# Side-chain requirements of a minibinder against SdhE

A phenylalanine at the end of a helix is the most distinctive residue of this site on SdhE, the FAD assembly factor from an unclassified Sandarakinorhabdus. An 89-residue minibinder was modelled against it. All structures were computed, and every statement about binding rests on a prediction, not a measurement.

Target sequence: MSHDHRLRRLNFRAWHRGTKEADLLIGGFATRYAAGWNDAELRWFEAILDEQDVDVMGWAFGTIAVPPAFQGPLMDDLKKLDYVAVAMR

Starting design: MDKKIKAFFDIFFEELEEEAAKFKDKKERKKAKEVIKKLKEIAEKLEKQGKSLREILKAVLKYLEENGPTPILLAGYRVALELIALADQ

Predicted structure:
């Protein structure tokens, strides 16, 4: 399956979480970063999409501990929240 | 008192109070309002200690994560993300 098809599918999933806050965080993150991701980073994000949105938000805001499987540079980027302002525009 | 931090949390708590008012059950509404009162005390204390906006927000959201109720926690994430987005403009 093409890399482009995979990206379009994950962007759709990221922006259709069912709440405005989860769409803004998860969708905004994908919009900001996903075009540059390699296969491992895509797998990481696809695993994030399978998690509960409230847990992902708690990880991003630092209110709950990040599981070891999700720790790393992409989680550090998620915690920056600097992509949220762009997503709102 | 930092005017930007005060303005952020004035709006943040106003929005949470509006969410608390949406509870149909009187006991749940009262519990939500009591939690919000505790959040305001936490924010005021940390603000006086010179904590940053992100440090105060993390502490407030952590208390919500631990004490609920879930609709107020989700509103907290939503309003925080919206206000963070506006602060970059």
């Amino acid at each position: 399956m093409s890399h482009d098809h995979r990206l379009r599918r994950l962007n759709f999933r990221a922006w259709h979480r069912g709440t405005k806050e989860a769409d803004l965080l998860i969708g905004g993150f994908a919009t900001r970063y996903a075009a540059g991701w390699n296969d491992a980073e895509l797998r990481w994000f696809e695993a994030i999409l399978d998690e509960q949105d409230v847990d992902v938000m708690g990880w991003a805001f630092g209110t709950i501990a990040v599981p070891p499987a999700f720790q790393g540079p992409l989680m550090d980027d998620l915690k920056k929240l600097d992509y949220v302002a762009v997503a709102m525009r | 008192m930092d005017k930007k931090i005060k303005a952020f949390f004035d709006i943040f708590f106003e929005e949470l109070e509006e969410e608390a008012a949406k509870f149909k059950d009187k006991k749940e509404r009262k519990k939500a309002k009591e939690v919000i009162k505790k959040l305001k005390e936490i924010a005021e204390k940390l603000e006086k200690q010179g904590k940053s906006l992100r440090e105060i927000l993390k502490a407030v959201l952590k208390y919500l994560e631990e004490n609920g109720p879930t609709p107020i926690l989700l509103a907290g994430y939503r309003v925080a993300l919206e206000l963070i987005a506006l602060a970059d403009q």

The binder presented helices 3 and 4 to the site, surrounding that phenylalanine, target F61, with its own L57, L61, Y77, A80, L81 and I84. Below, residues belong to the binder unless marked as the target's.

## 1. L57F, L61F and K62R

In helix 3, L57 and L61 lay against target F61, and K62 against target T63. The mutant ranked worse than the starting design, which was retained. It could not be placed reliably on the target; two added rings may have crowded target F61.

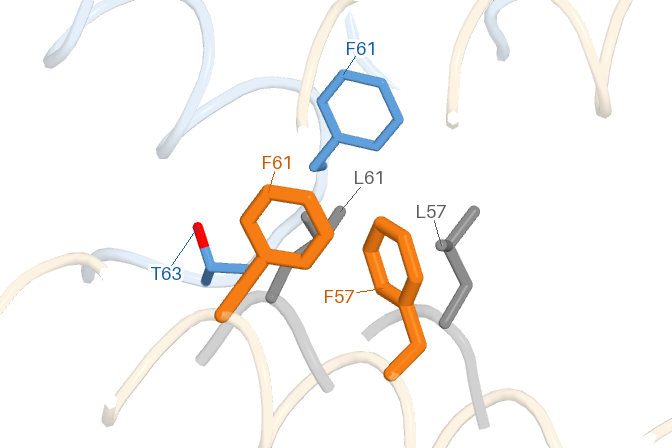
L57F and L61F near target F61 and T63, with old side chains gray, new ones orange and target residues blue. Only one of the repeated predictions is pictured each time, with dashes for its possible hydrogen bonds; the text goes by what most predictions agree on, which may be fewer bonds.

## 2. R78E, I84M and A85G

Along helix 4, R78 touched target E21, I84 met target F61, and A85 rested on target V84, A85 and M88. Predicted binding was greatly reduced, and no dependable complex emerged. Charge repulsion between E78 and target E21 is plausible, as is loosening of the helix by glycine.

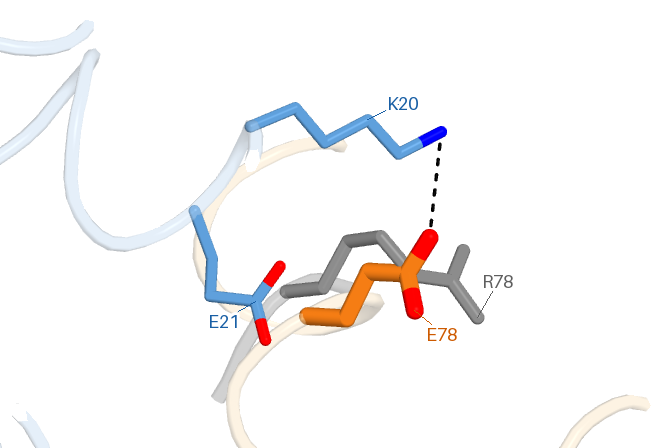
R78E beside target K20 and E21.

## 3. L73F, A80V and I84F

In the same helix, L73 grazed target V54, while A80 and I84 contacted target F61. This mutant ranked far worse. Its placement was uncertain, but all three side chains had grown, suggesting overcrowding.

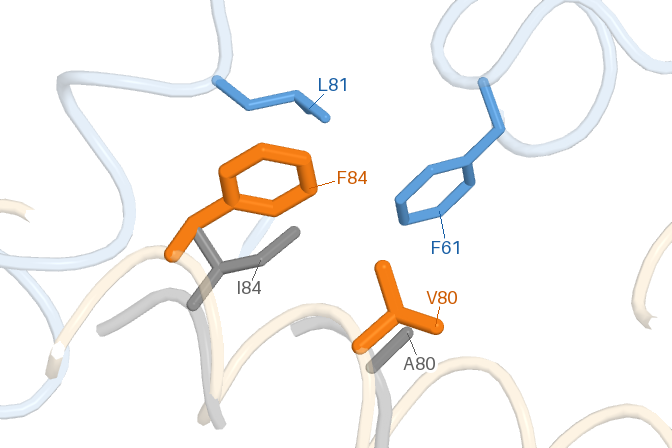
I84F and A80V with target F61 and L81.

## 4. L74H and Y77F

L74, in helix 4, had touched target V54, while Y77 lay on target M57 and F61 and hydrogen-bonded to target T63. Predicted binding was greatly improved, and the mutant became the running best.

H74 formed a hydrogen bond to target E21. F77 kept the nonpolar contacts and also reached target E21, while E65 took over the bond to target T63. The gain may reflect a polar partner for the target's carboxylate, a ring freed from positioning a hydroxyl, or both.

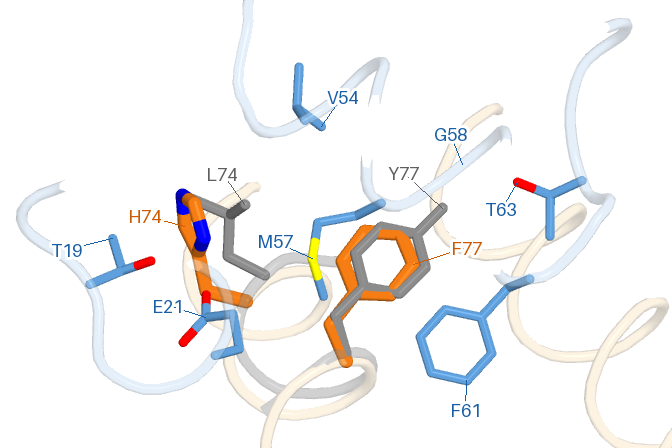
Y77F and L74H among target E21, V54, M57, F61 and T63.

## 5. F77V, E82T and A85M

Within helix 4, F77 contacted target E21, M57 and F61, E82 formed a salt bridge with target K20, and A85 met target V84, A85 and M88. The combination ranked far worse than the running best and gave no trustworthy arrangement. Losing the ring, losing the charge pair or forcing methionine into a small space could each have contributed.

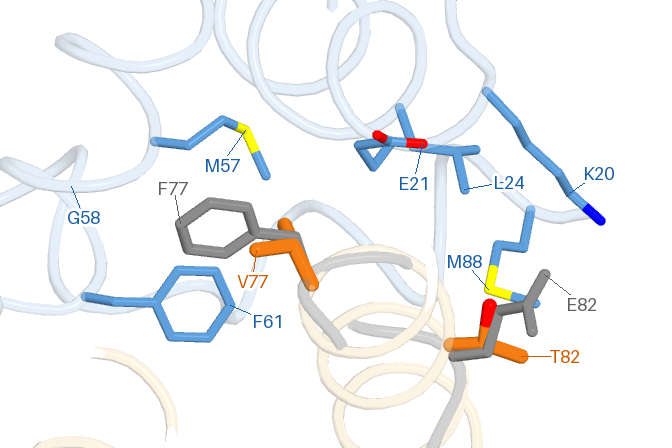
F77V and E82T overlaid on the earlier pose, near target K20, M57, F61 and M88.

## 6. E65Q, A80G and D88Q

E65 in helix 3 hydrogen-bonded to target T63; in helix 4, A80 touched target F61 and D88 skirted target L81, D82 and A85. Predicted binding was improved, and all three mutations were carried forward.

Q65 preserved the hydrogen bond, G80 made no steady contact, and Q88 settled against target D82. Removing a negative charge near that aspartate may have helped, as may the extra room beside target F61.

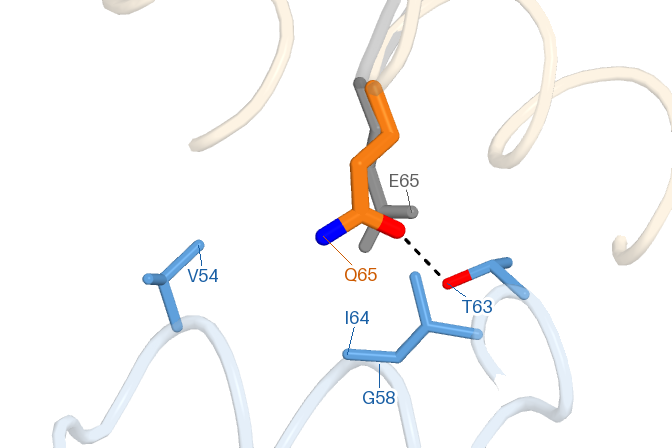
E65Q near target T63 and I64.

## 7. E14K, L83V and I84V

Neither E14 in helix 1 nor L83 in helix 4 consistently touched the target, whereas I84 now leaned on target L81. The mutant ranked better and became the running best.

V84 kept that contact, and K14 and V83 stayed outside the interface. Elsewhere, R54 gained a hydrogen bond to the backbone of target A60, L81 reached target M57, and A85 left target V84. A small reseating of the helices may explain the gain, but no single mutation can be credited.

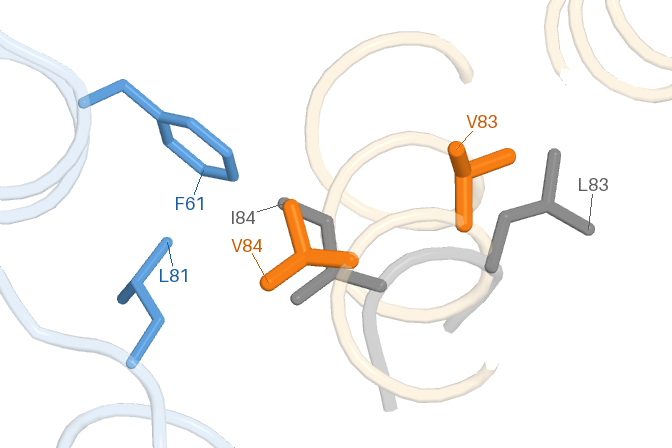
I84V and L83V with target F61 and L81.

## 8. F77V, G80I and V84M

F77 covered target M57, G58 and F61, G80 brushed target F61, and V84 touched target L81. A large reduction in predicted binding followed. No reliable pose was found; removing the ring while adding bulk further along helix 4 probably spoiled the fit around target F61.

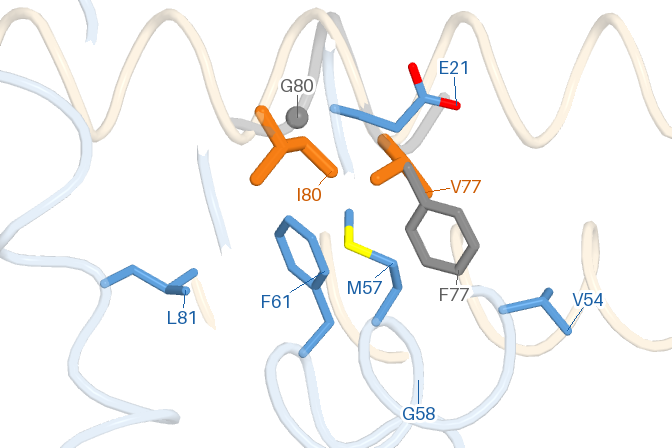
F77V and G80I superimposed on the earlier pose, with target M57, G58 and F61.

## 9. E34K, I56V and K58A

E34 in helix 2 and I56 in helix 3 had no steady target partners, while K58 lay against target G62. Predicted binding was essentially unchanged, and the mutations were not kept. A58 only grazed target F61, G62 and T63, suggesting that the lysine's contact had contributed little.

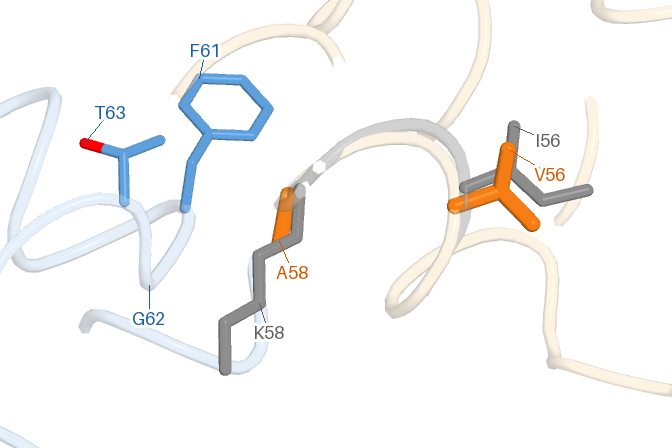
K58A and I56V with target F61, G62 and T63.

## 10. G76A and G80A

Of these helix 4 glycines, G76 made no lasting contact and G80 lightly touched target F61. The mutant ranked worse. A80 pressed on target F61, while R54 lost its hydrogen bonds to the backbone of target A60 and K79 and its contact with target L81. Although alanine usually stabilises helices, the added methyl groups may have shifted the binder on the site.

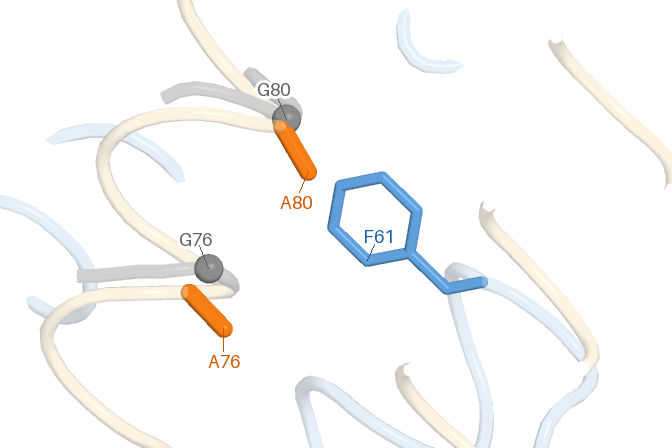
G80A and G76A with target F61.

## 11. L61Y, H74F and L81Q

L61 touched target F61, H74 bonded to target E21, and L81 nestled among target E21, L25, M57, F61, L81 and V84. Predicted binding was sharply reduced, leaving no credible model of the complex. Glutamine probably suited the largely nonpolar pocket poorly, and phenylalanine could not supply the histidine's hydrogen bond.

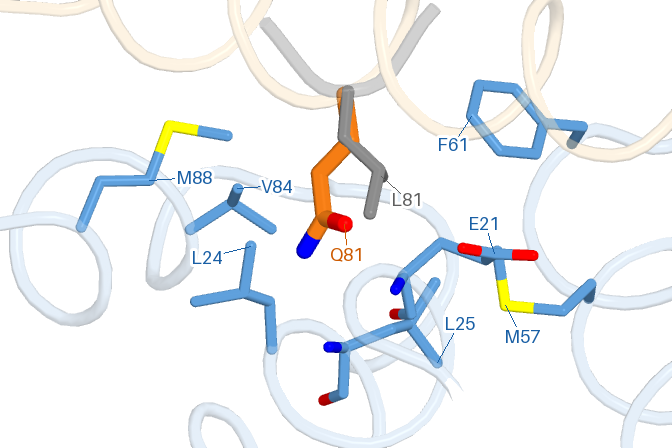
L81Q laid onto the earlier pose, among target L25, M57, F61 and V84.

## 12. L61K, H74R and R78Q

L61 and H74 engaged target F61 and E21 respectively, and R78 lay along target K20 and E21. This mutant ranked far worse and could not be positioned with confidence. Placing a charged lysine against the target's ring may have been costly, as may shortening residue 78.

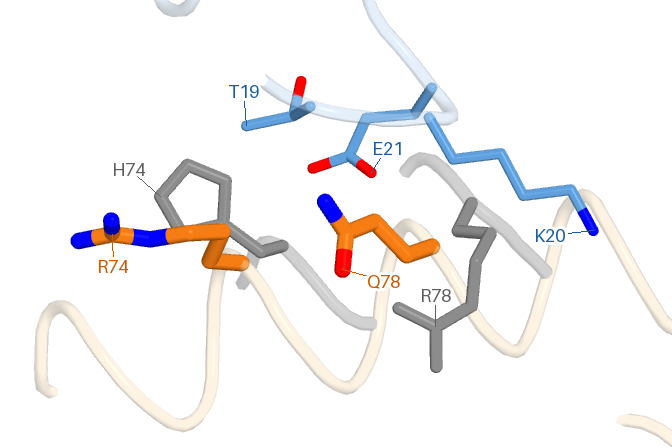
R78Q and H74R overlaid on the earlier pose, beside target T19, K20 and E21.

## 13. R54Y, L61F and L81M

R54 in helix 3 bonded to the backbone of target A60 and K79, while both leucines contacted target F61. The result was greatly reduced predicted binding.

Y54 had no steady contact, binder F61 lay on target T63, and K58 and K62 lost their hold on the target loop. M81 remained in the pocket but no longer reached target M57 or L81. Helix 3 appeared to have lost its anchoring, though the mutations were not separated.

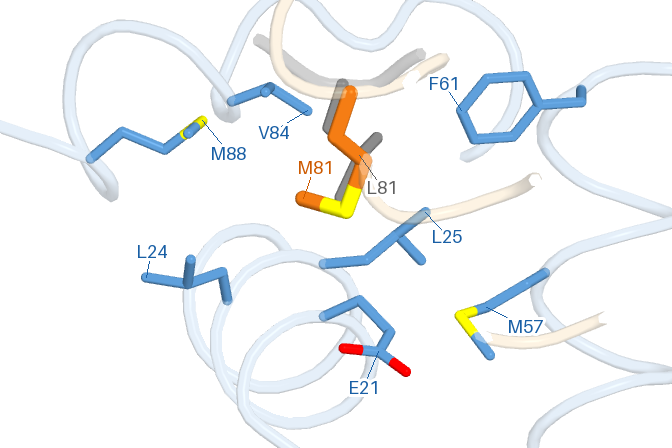
L81M among target E21, L24, L25, M57, F61 and V84.

## 14. R54H, F77Y and V84A

R54 held the target backbone and, like V84, touched target L81; F77 covered target M57, G58 and F61. The mutant ranked far worse. H54 and A84 made no steady contacts, and Y77 recovered the hydrogen bond to target T63. That bond apparently could not offset the reach lost at positions 54 and 84.

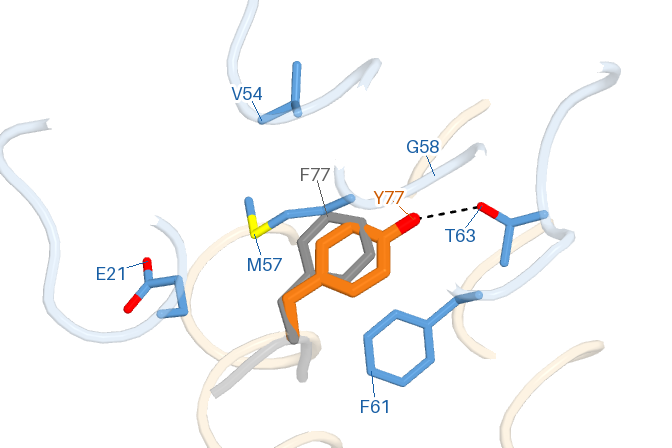
F77Y with target M57, G58, F61 and T63.

## 15. Q65L, H74R and V84I

Q65 and H74 hydrogen-bonded to target T63 and E21 respectively, and V84 met target L81. With predicted binding about unchanged, the running best stood.

L65 lost its hydrogen bond but still touched target I64, R74 formed a salt bridge with target E21, and I84 contacted target F61 and L81. Gains and losses may have cancelled. Arginine was thus tolerated at position 74 here, which points to the other mutations as the likelier problem in mutant 12.

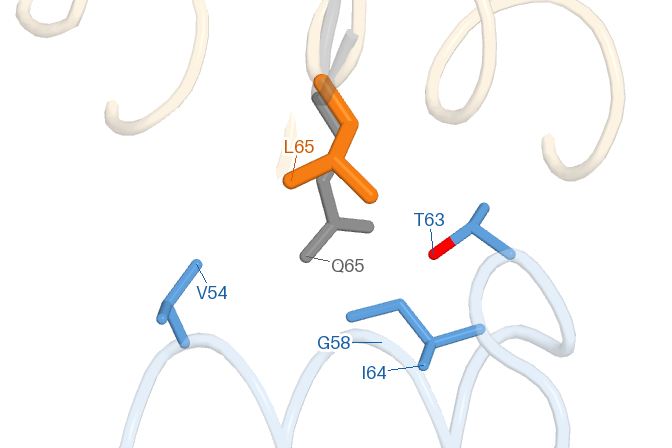
Q65L near target T63 and I64.

## 16. E34K and L61I

E34 lay outside the interface, and L61 rested on target F61. The mutant ranked about level with the running best and was not adopted. I61 touched both target F61 and T63, suggesting that a similarly sized aliphatic residue could serve equally well.

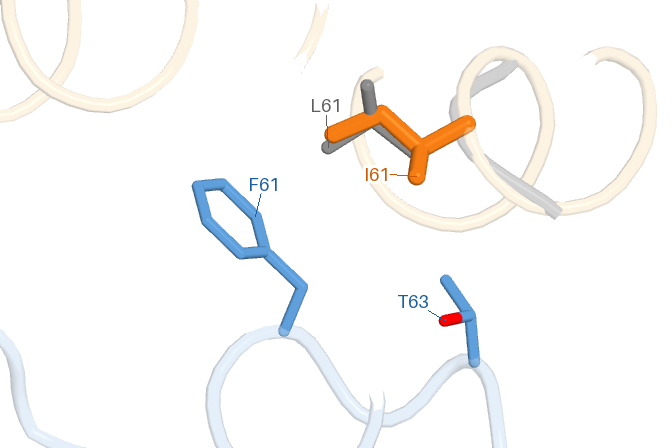
L61I beside target F61 and T63.

## The final design and the preferences of the site

Mutant 7 was the best overall and ranked far better than the start, with a confidently predicted interface. It carried E14K, E65Q, L74H, Y77F, A80G, L83V, I84V and D88Q.

Final design: MDKKIKAFFDIFFKELEEEAAKFKDKKERKKAKEVIKKLKEIAEKLEKQGKSLREILKAVLKYLQENGPTPILHAGFRVGLEVVALAQQ

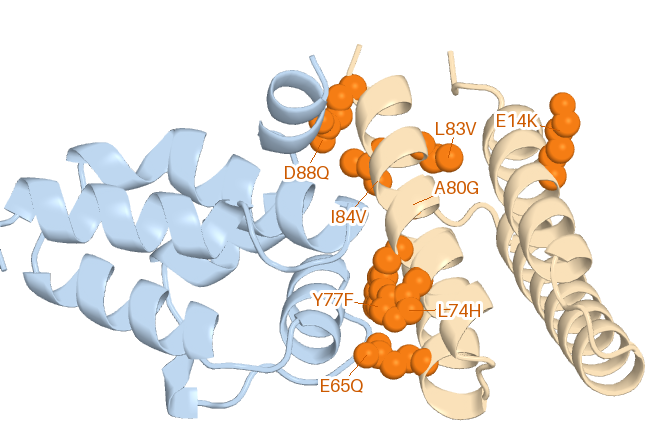
The final complex, with the target pale blue, the binder pale orange and side chains that differ from the start as orange spheres.

Because mutations came in groups, individual preferences remain inferences. The predictions favor a close nonpolar fit around target M57 and F61: phenylalanine at binder position 77, leucine at 81, leucine or isoleucine at 61, and valine or isoleucine at 84, with glycine at 76 and 80 and alanine at 85 leaving room.

Around this core, they favor arginine at 54 to reach the target backbone, histidine or arginine at 74 to pair with target E21, R78 beside that same glutamate, and a neutral glutamine at 88 near target D82. Positions 58 and 65 appear more permissive. The predictions argue against crowding target F61, removing the ring at 77, putting polar residues at 61 or 81, replacing R54, and facing target E21 with another negative charge.